What a minibinder needs at the active-site face of a ubiquitin-conjugating domain

The residue to look at first was a cysteine, sitting in a loop of a UBC core domain-containing protein from Oikopleura dioica. In ubiquitin-conjugating enzymes, a conserved cysteine carries the ubiquitin, and a binder lying across this loop would cover that site.

The target, as modelled: MDVAGKRLQKEIQQLKKKPLDLIWAEPDPKNIKEWHYCFEGPKDTPYEGGFYHGLLKFPAEYPFKPPAIFMYTPNGRYKQNERICTSFSDFHPESWQSTQTISTVLVGLLSFMTEECPNAIGGMQMTKMERKKMAKESGAFNKRNSQFCKLFPYLLERM

The 94-residue minibinder we began with: SSSSSSDEEIIDAARRIMKYMMKAHPDDVTEKEAEKVMKQFKKLQKSGSSEEIDKQIKKNKKKAKKASSKQRLLLRILVILLRMLRWLQKRDKQ

Backbone model:
């Protein structure tokens, strides 16, 4: 098992031991370097009540190089099915630090999602009303994805 | 008191976000302004209770609504960093 695989195995155990609030992450059982994540929209945001499914693709050089980050669920903030360019993604490898973990990447991504700052590459400018509508529809969207249902069966009853 | 490993993780993540914002908005997020925001963040990370941090998030969000575009950006960066801190603190309380 390579360095990336060994590190990701440690992070699986860390996430089981200390789970994040509002965030779930599951590796693809056939490829530990592909992780699916799901955000629950925080209270008092346009995303409240929504569930947002995305993907992390870890390079062989992880944790010395950052993952690529994708969002699948329509959300009005991050563009779907395109690499998200943030400080936690592979667009800025020179600023990446090996002390970063899946937890800090996902927490940062959720925090950046919920705040109305000017664009990261891969962002969009939808209104709060449109984002609230997408939040209401997000559960149905995720349930049509068979991989989401297989990886996050424990979330299905909540959406 | 803070443990060195967890504190380094949070501070490094905040520094990385700040470097990104400085590159994306060089005229608004200068080195001087970034230092001010990081100083505020580090003070709350070191000594802020969860209630104080939540209060500062609300306060800075309200300020951002009325601020100039430059000040609004800096206040929103601080909110991003403080929310990240709160979520990691909640994880560590488990």
């Amino acid at each position: 098992m390579d360095v990336a695989g060994k590190r990701l195995q440690k992070e699986i155990q860390q996430l089981k031991k200390k789970p994040l609030d509002l965030i779930w992450a599951e590796p693809d059982p056939k490829n530990i370097k592909e992780w699916h994540y799901c955000f629950e929209g925080p209270k008092d945001t346009p995303y409240e009540g929504g569930f947002y499914h995305g993907l992390l693709k870890f390079p062989a050089e992880y944790p010395f190089k950052p993952p690529a980050i994708f969002m699948y669920t329509p959300n009005g903030r991050y563009k779907q099915n395109e690499r998200i360019c943030t400080s936690f993604s592979d667009f800025h490898p020179e600023s990446w630090q090996s002390t970063q973990t899946i937890s800090t990447v996902l927490v940062g991504l959720l925090s950046f999602m919920t705040e109305e700052c000017p664009n990261a590459i891969g962002g969009m400018q939808m209104t709060k009303m449109e984002r609230k509508k997408m939040a209401k529809e997000s559960g149905a969207f995720n349930k049509r994805n068979s991989q989401f249902c297989k990886l996050f069966p424990y979330l299905l009853e909540r959406m | 008191s803070s443990s060195s490993s967890s504190d380094e993780e949070i501070i490094d993540a905040a520094r990385r976000i700040m470097k990104y914002m400085m590159k994306a908005h060089p005229d608004d997020v200068t080195e001087k302004e970034a230092e001010k925001v990081m100083k505020q963040f580090k003070k709350l990370q070191k000594s802020g209770s969860s209630e104080e941090i939540d209060k500062q998030i609300k306060k800075n969000k309200k300020k951002a609504k009325k601020a100039s575009s430059k000040q609004r950006l800096l206040l929103r960066i601080l909110v991003i960093l403080l929310r990240m801190l709160r979520w990691l603190q909640k994880r560590d309380k488990q």

Everything that follows, structures and outcomes alike, was computed by a structure prediction model and may not reflect real binding.

That cysteine was C85. Around it the target offered three kinds of surface: polar loop residues such as S87, T99 and T101; a greasy patch on its helices, including V107, L110 and F112; and acidic side chains at D21, E94 and E115. The starting binder met them with two helices. On helix 1, E9 and D12 hydrogen-bonded to T101 and T99, I17 packed against F88, and Y20 reached the backbone of C85. On helix 4, R83 paired with E115, W87 covered V107 and L110, and R91 lay over K18 and L20. This was our first reference.

The first mutant was E9K + M21V, two swaps on helix 1. Binding verdict, E9K + M21V in the binder: far worse, by prediction. In the reference, E9 hydrogen-bonded to the target's T101 and packed on T104, while M21 packed on F112. With both swaps in, the model could not place the binder with confidence. Reversing the charge at 9 may have hurt, but M21V also trimmed a greasy side chain, and the pair can't be split. The starting design remained the reference.

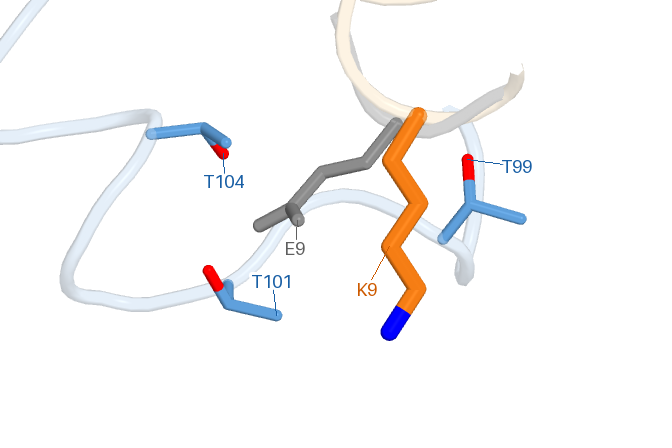
Close-up of E9K laid onto the earlier design's pose, with the old side chain in gray, the new one in orange and the target's T99, T101 and T104 in blue. Dashes in these pictures mark polar contacts in a single prediction; the text counts only contacts that most of the models share.

Next came R76Y, on helix 4. Flagging R76Y — probably looser than the reference, in the model's view. R76 had formed a salt bridge with the target's E115, hydrogen-bonded to the backbone of E116 and packed on both. Y76 packed on P118 instead. D12 and K19 picked up packing on Q97 and S95, but that didn't make up the difference. The likely reason is charge: tyrosine is neutral and cannot pair with an acid as arginine does. R76 stayed.

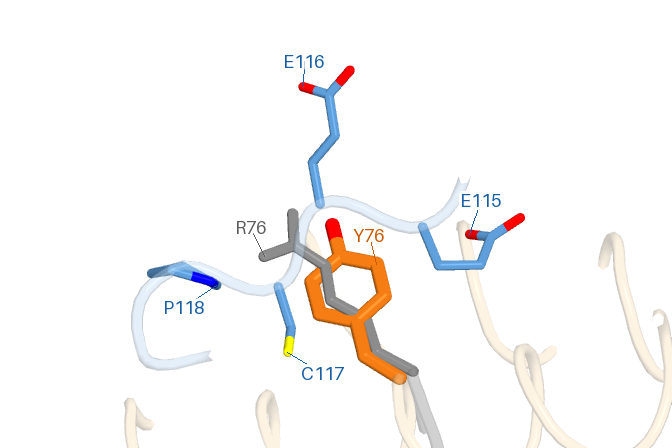
Close-up of R76Y, with the target's E115, E116, C117 and P118.

Then R83I, also on helix 4. If the binder took on R83I, its engagement with the target was expected to be severely impaired. R83 had hydrogen-bonded to the target's T114 and formed a salt bridge with E115. For I83 the model gave no dependable placement at all. Isoleucine's side chain can do neither job, which probably left polar target groups without a partner. The reference kept R83.

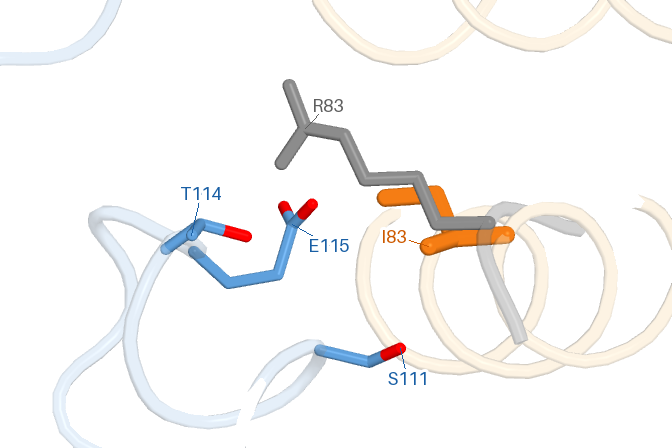
Close-up of R83I, with the target's S111, T114 and E115.

The fourth mutant was A13Y, back on helix 1. With A13Y, this binder was predicted to grip the target far worse. A13 was a small residue packed on the target's T104. After the swap, the predicted complex lost its definition. My inference is size: a tyrosine is much bulkier than an alanine, and this spot probably had little room to spare. A13 was kept.

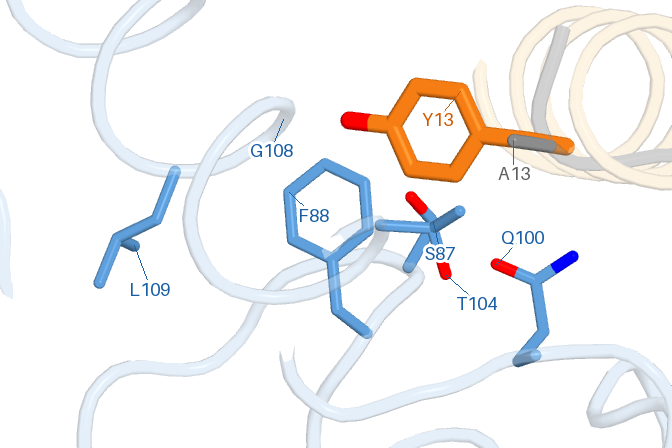
Close-up of A13Y laid onto the earlier design's pose, with the target's S87, F88, Q100, T104, G108 and L109.

One turn along the same helix came I17N. Benchmarked against the reference, the I17N mutant ranked far lower for predicted binding. I17 had packed on the target's F88, greasy against aromatic. N17 left the model without a pose it could trust. Asparagine is polar, and it probably made a poor partner for a phenylalanine. The reference did not change.

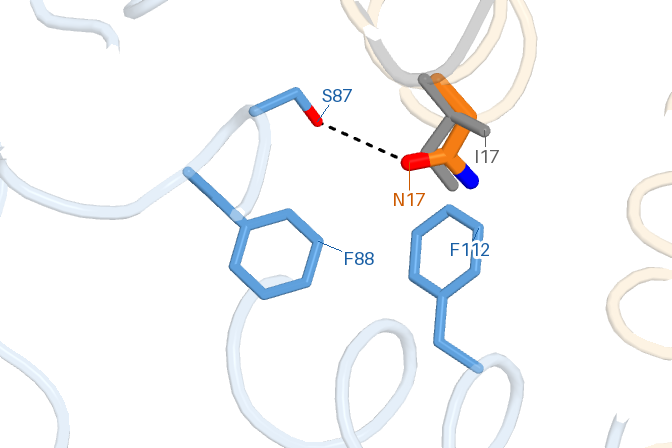
Close-up of I17N, with the target's S87, F88 and F112.

The next mutant paired swaps on the two helices, A13L + W87F. Binding verdict, A13L + W87F in the binder: far worse, as predicted. A13 had touched T104, and W87 had covered L22, V107, L110 and S111 on the target. Neither new side chain could be placed reliably. Leucine is larger than alanine, so the crowding suspected with A13Y may have returned, but nothing here separates it from the loss of the tryptophan. Both original residues stayed.

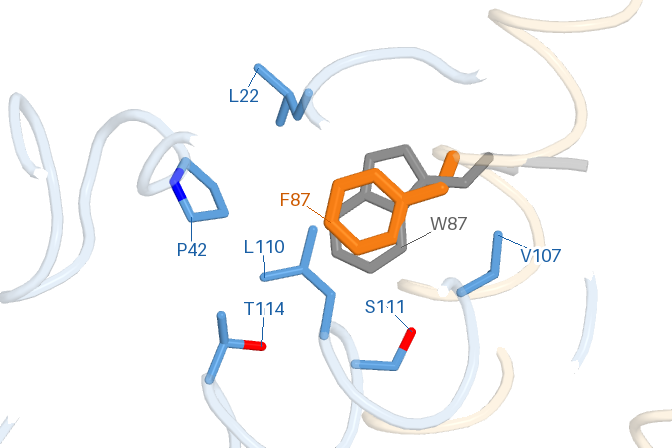
Close-up of W87F, with the target's L22, P42, V107, L110, S111 and T114.

Then Y20M + R91V, again one swap per helix. Flagging Y20M + R91V — probably much looser than the reference, the model suggested. Y20 had hydrogen-bonded to the backbone of C85 and packed on T86, S87 and H92; R91 had packed on K18 and L20. The binding pose dissolved. One swap removed an aromatic ring and the other a positive charge, and this mutant alone could not say which mattered more. The starting design was still the reference.

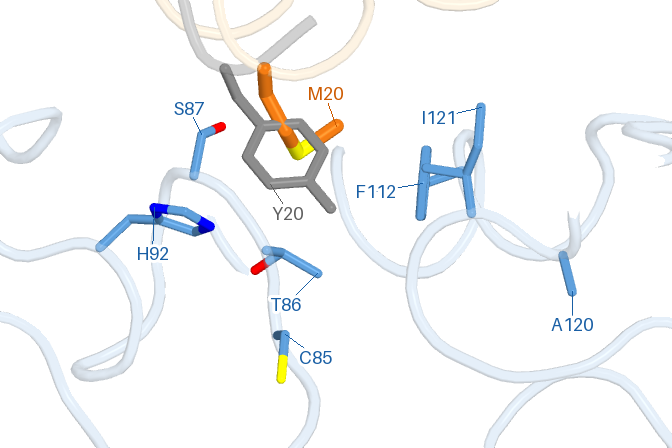
Close-up of Y20M, with the target's C85, T86, S87, H92, F112, A120 and I121.

Position 83 came up again with R83Q. If the binder took on R83Q, its engagement with the target was predicted to be enhanced. R83's salt bridge with E115 was gone, but Q83 hydrogen-bonded to both S111 and T114. Elsewhere K19 gained packing on S95 and R76 on C117, while W87 let go of L22. A neutral, polar side chain seemed to suit these two hydroxyl-bearing residues, where isoleucine had not. R83Q was carried forward, and that design became the reference.

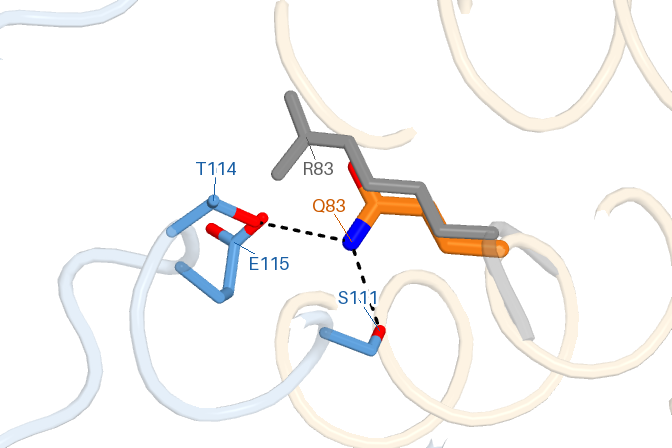
Close-up of R83Q, with the target's S111, T114 and E115.

On that new reference we had R91V by itself. With R91V, this binder was again predicted to grip the target far worse. R91 had packed on the target's K18 and L20, and V91 gave no settled pose. Valine is shorter and uncharged, so it probably lost reach across that loop. It also showed that this swap alone was enough for a large predicted loss, whatever Y20M had added earlier. R91 stayed.

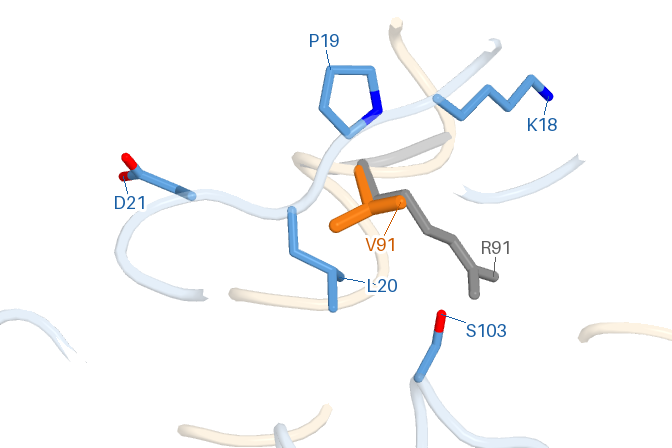
Close-up of R91V laid onto the earlier design's pose, with the target's K18, P19, L20, D21 and S103.

Next, W87M, on helix 4. Benchmarked against the reference, the W87M mutant ranked far higher for predicted binding. W87 had packed on V107, L110 and S111. M87 kept V107 and L110, dropped S111 and picked up I23, while L88 lost its packing on T104. Methionine is slimmer and more flexible than tryptophan yet still greasy, which may have let it fit this hydrophobic patch better. W87M joined R83Q in the reference.

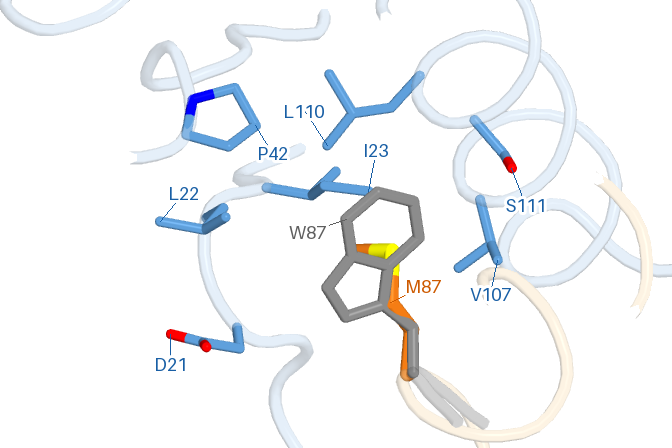
Close-up of W87M, with the target's D21, L22, I23, P42, V107, L110 and S111.

Then R76Y + K90Y, both on helix 4. Binding verdict, R76Y + K90Y in the binder: far worse, by prediction. R76 had hydrogen-bonded to the backbone of E116 and packed on E116 and C117; Y76 kept only the packing on E116. K90 had made just a marginal contact with D21, and Y90 made no lasting one. L88 regained T104, but M84 lost G108. R76Y had already looked unfavorable alone, so it probably contributed here; the share due to K90Y is unknown. Both swaps were dropped.

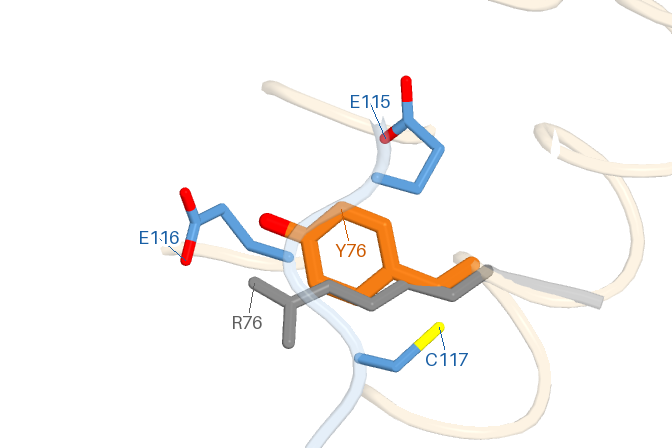
Close-up of R76Y, with the target's E115, E116 and C117.

Position 9 returned with a gentler swap, E9Q. Flagging E9Q — probably looser than the reference, the model indicated. E9 had hydrogen-bonded to T101 and packed on T104. Q9 kept the packing and lost the hydrogen bond. Glutamine is close to glutamate in size, so the missing negative charge is the likeliest culprit. E9 was retained.

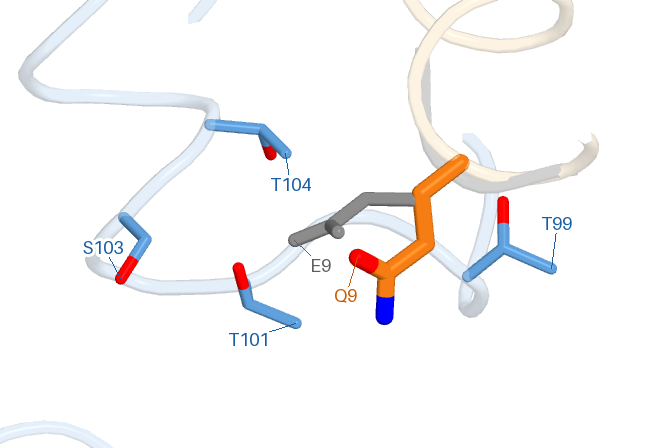
Close-up of E9Q, with the target's T99, T101, S103 and T104.

The following mutant was I80L + M87I, two greasy-for-greasy swaps on helix 4. If the binder took on I80L + M87I, its engagement was expected to be severely impaired. I80 had packed on F112 and E115, with its backbone hydrogen-bonded to S111; M87 had packed on I23, V107 and L110. The model lost confidence in the whole arrangement. Hydrophobicity was conserved, so side-chain shape may have mattered, though at which position we couldn't tell. The reference held.

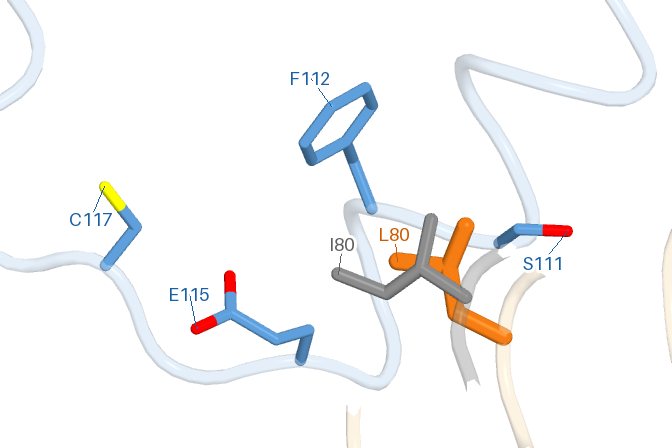
Close-up of I80L, with the target's S111, F112, E115 and C117.

M87I came back in M87I + R91K. With M87I + R91K, this binder was predicted to grip the target far worse. M87 had covered I23, V107 and L110, and R91 had covered K18 and L20; neither replacement settled into a credible position. R91K kept the positive charge, so charge alone did not rescue the pair. Isoleucine is stiffer than methionine, which may have counted, but the two effects remain tangled. M87 and R91 stayed.

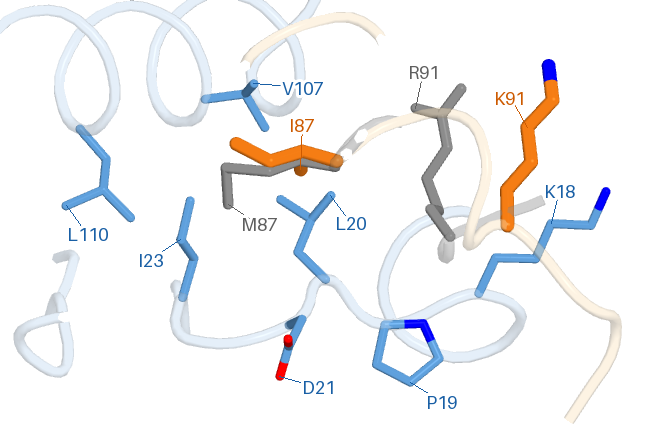
Close-up of M87I and R91K laid onto the earlier design's pose, with the target's K18, P19, L20, D21, I23, V107 and L110.

Then V79Y + Q83S, still on helix 4. Benchmarked against the reference, the V79Y + Q83S mutant ranked far lower for predicted binding. V79 had packed on E115, and Q83 had hydrogen-bonded to S111. Both contacts vanished along with a reliable pose. Tyrosine is much larger than valine, and serine is shorter than glutamine; either change could have been responsible. The reference was unchanged.

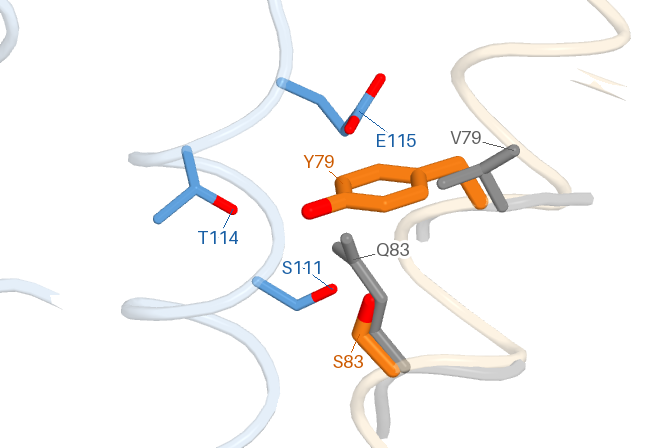
Close-up of V79Y and Q83S laid onto the earlier design's pose, with the target's S111, T114 and E115.

E9Q appeared once more, in E9Q + R91G. Binding verdict, E9Q + R91G in the binder: far worse, according to the model. The hydrogen bond from E9 to T101 and the packing of R91 on K18 and L20 were both lost with the pose. E9Q alone had cost less, so stripping R91 down to a glycine, with no side chain at all, probably deepened the loss. Neither swap was kept.

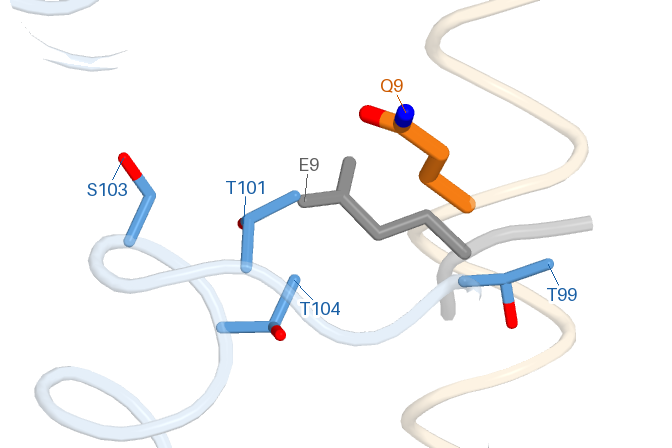
Close-up of E9Q, with the target's T99, T101, S103 and T104.

Next was R16S + Y20F, on helix 1. Flagging R16S + Y20F — probably tighter than the reference, by the model's reckoning. R16 had hydrogen-bonded to the backbone of S87 and packed on S95, W96 and Q100. S16 hydrogen-bonded to the backbones of S87 and S95, and to Q100. Y20 gave up its hydrogen bonds to the backbones of C85 and A120, but F20 still packed on T86, S87 and H92 and added I121. Nearby, D12, A13 and K23 gained packing on T99, T104 and E94. A small polar group and a purely greasy ring both seemed compatible with their surroundings, though the credit can't be divided. Both swaps entered the reference.

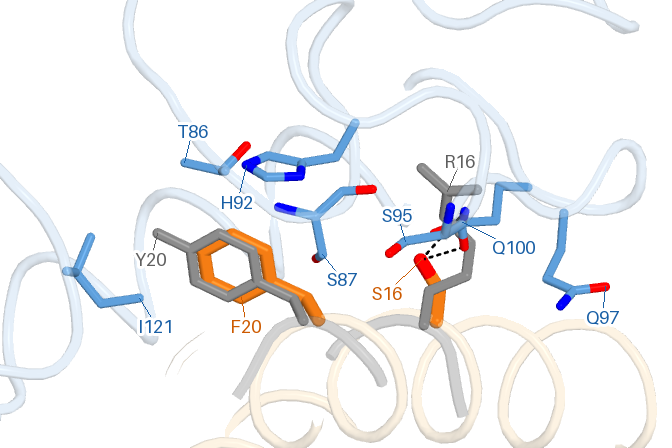
Close-up of Y20F and R16S, with the target's T86, S87, H92, S95, Q97, Q100 and I121.

Then D12A, on the same helix. If the binder took on D12A, its engagement with the target was predicted to be preserved, about level with the reference. D12 had hydrogen-bonded to T99 and packed on Q97 and T99. A12 kept the packing without the hydrogen bond. R91 gained a hydrogen bond to S103, while K23 lost E94 and R76 lost C117. Perhaps that one polar contact was worth little. With no predicted gain, D12 stayed.

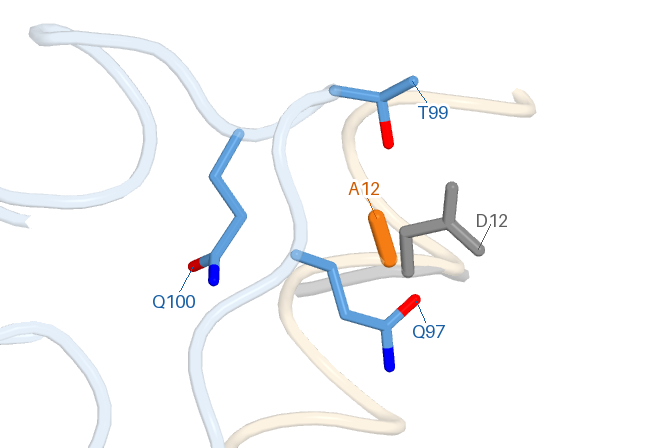
Close-up of D12A, with the target's Q97, T99 and Q100.

That closed the series. The overall best was the reference carrying R83Q, W87M, R16S and Y20F, predicted to be far better than the starting design.

Its sequence: SSSSSSDEEIIDAARSIMKFMMKAHPDDVTEKEAEKVMKQFKKLQKSGSSEEIDKQIKKNKKKAKKASSKQRLLLRILVILLQMLRMLQKRDKQ

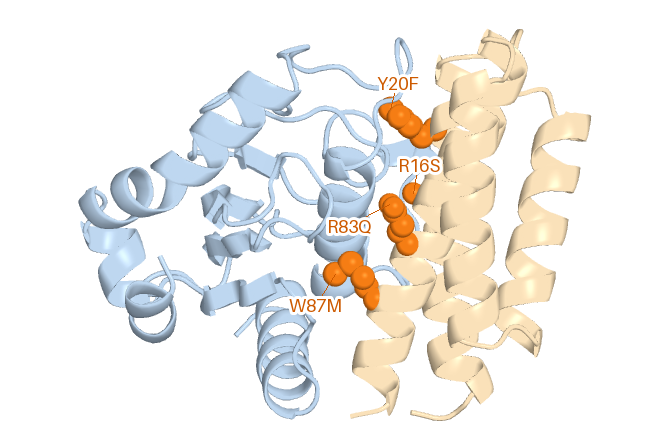
The whole final complex, with the target in pale blue, the binder in pale orange and the side chains that differ from the start as orange spheres.

So what did this target want from a binder? On helix 1, the predictions favored a glutamate at 9 facing T101 and T104; both the neutral and the reversed charge went with losses, though the reversal was never tested alone. They favored a small residue at 13 beside T104, and a greasy one at 17 against F88. At 20 an aromatic ring looked suitable over T86, S87 and H92, and its hydroxyl looked dispensable, at least alongside R16S. Position 12 seemed tolerant.

On helix 4, the predictions favored arginine at 76, near E115 and E116, and at 91, over K18 and L20. Valine at 91 was costly by itself; lysine and glycine failed only in company, so they are less certain. Position 83 wanted a polar side chain long enough to serve S111 and T114, with glutamine predicted to beat arginine and isoleucine doing badly. Position 87 favored methionine against I23, V107 and L110; isoleucine there fared poorly twice, each time with a partner swap. V79 and I80 are best left alone until their swaps are tested singly.

What to avoid, then, on these predictions: bulk at 13, a polar residue at 17, a greasy one at 83, and loss of the positive charge at 76 or 91. Whether any of these designs truly binds remains a question for the bench.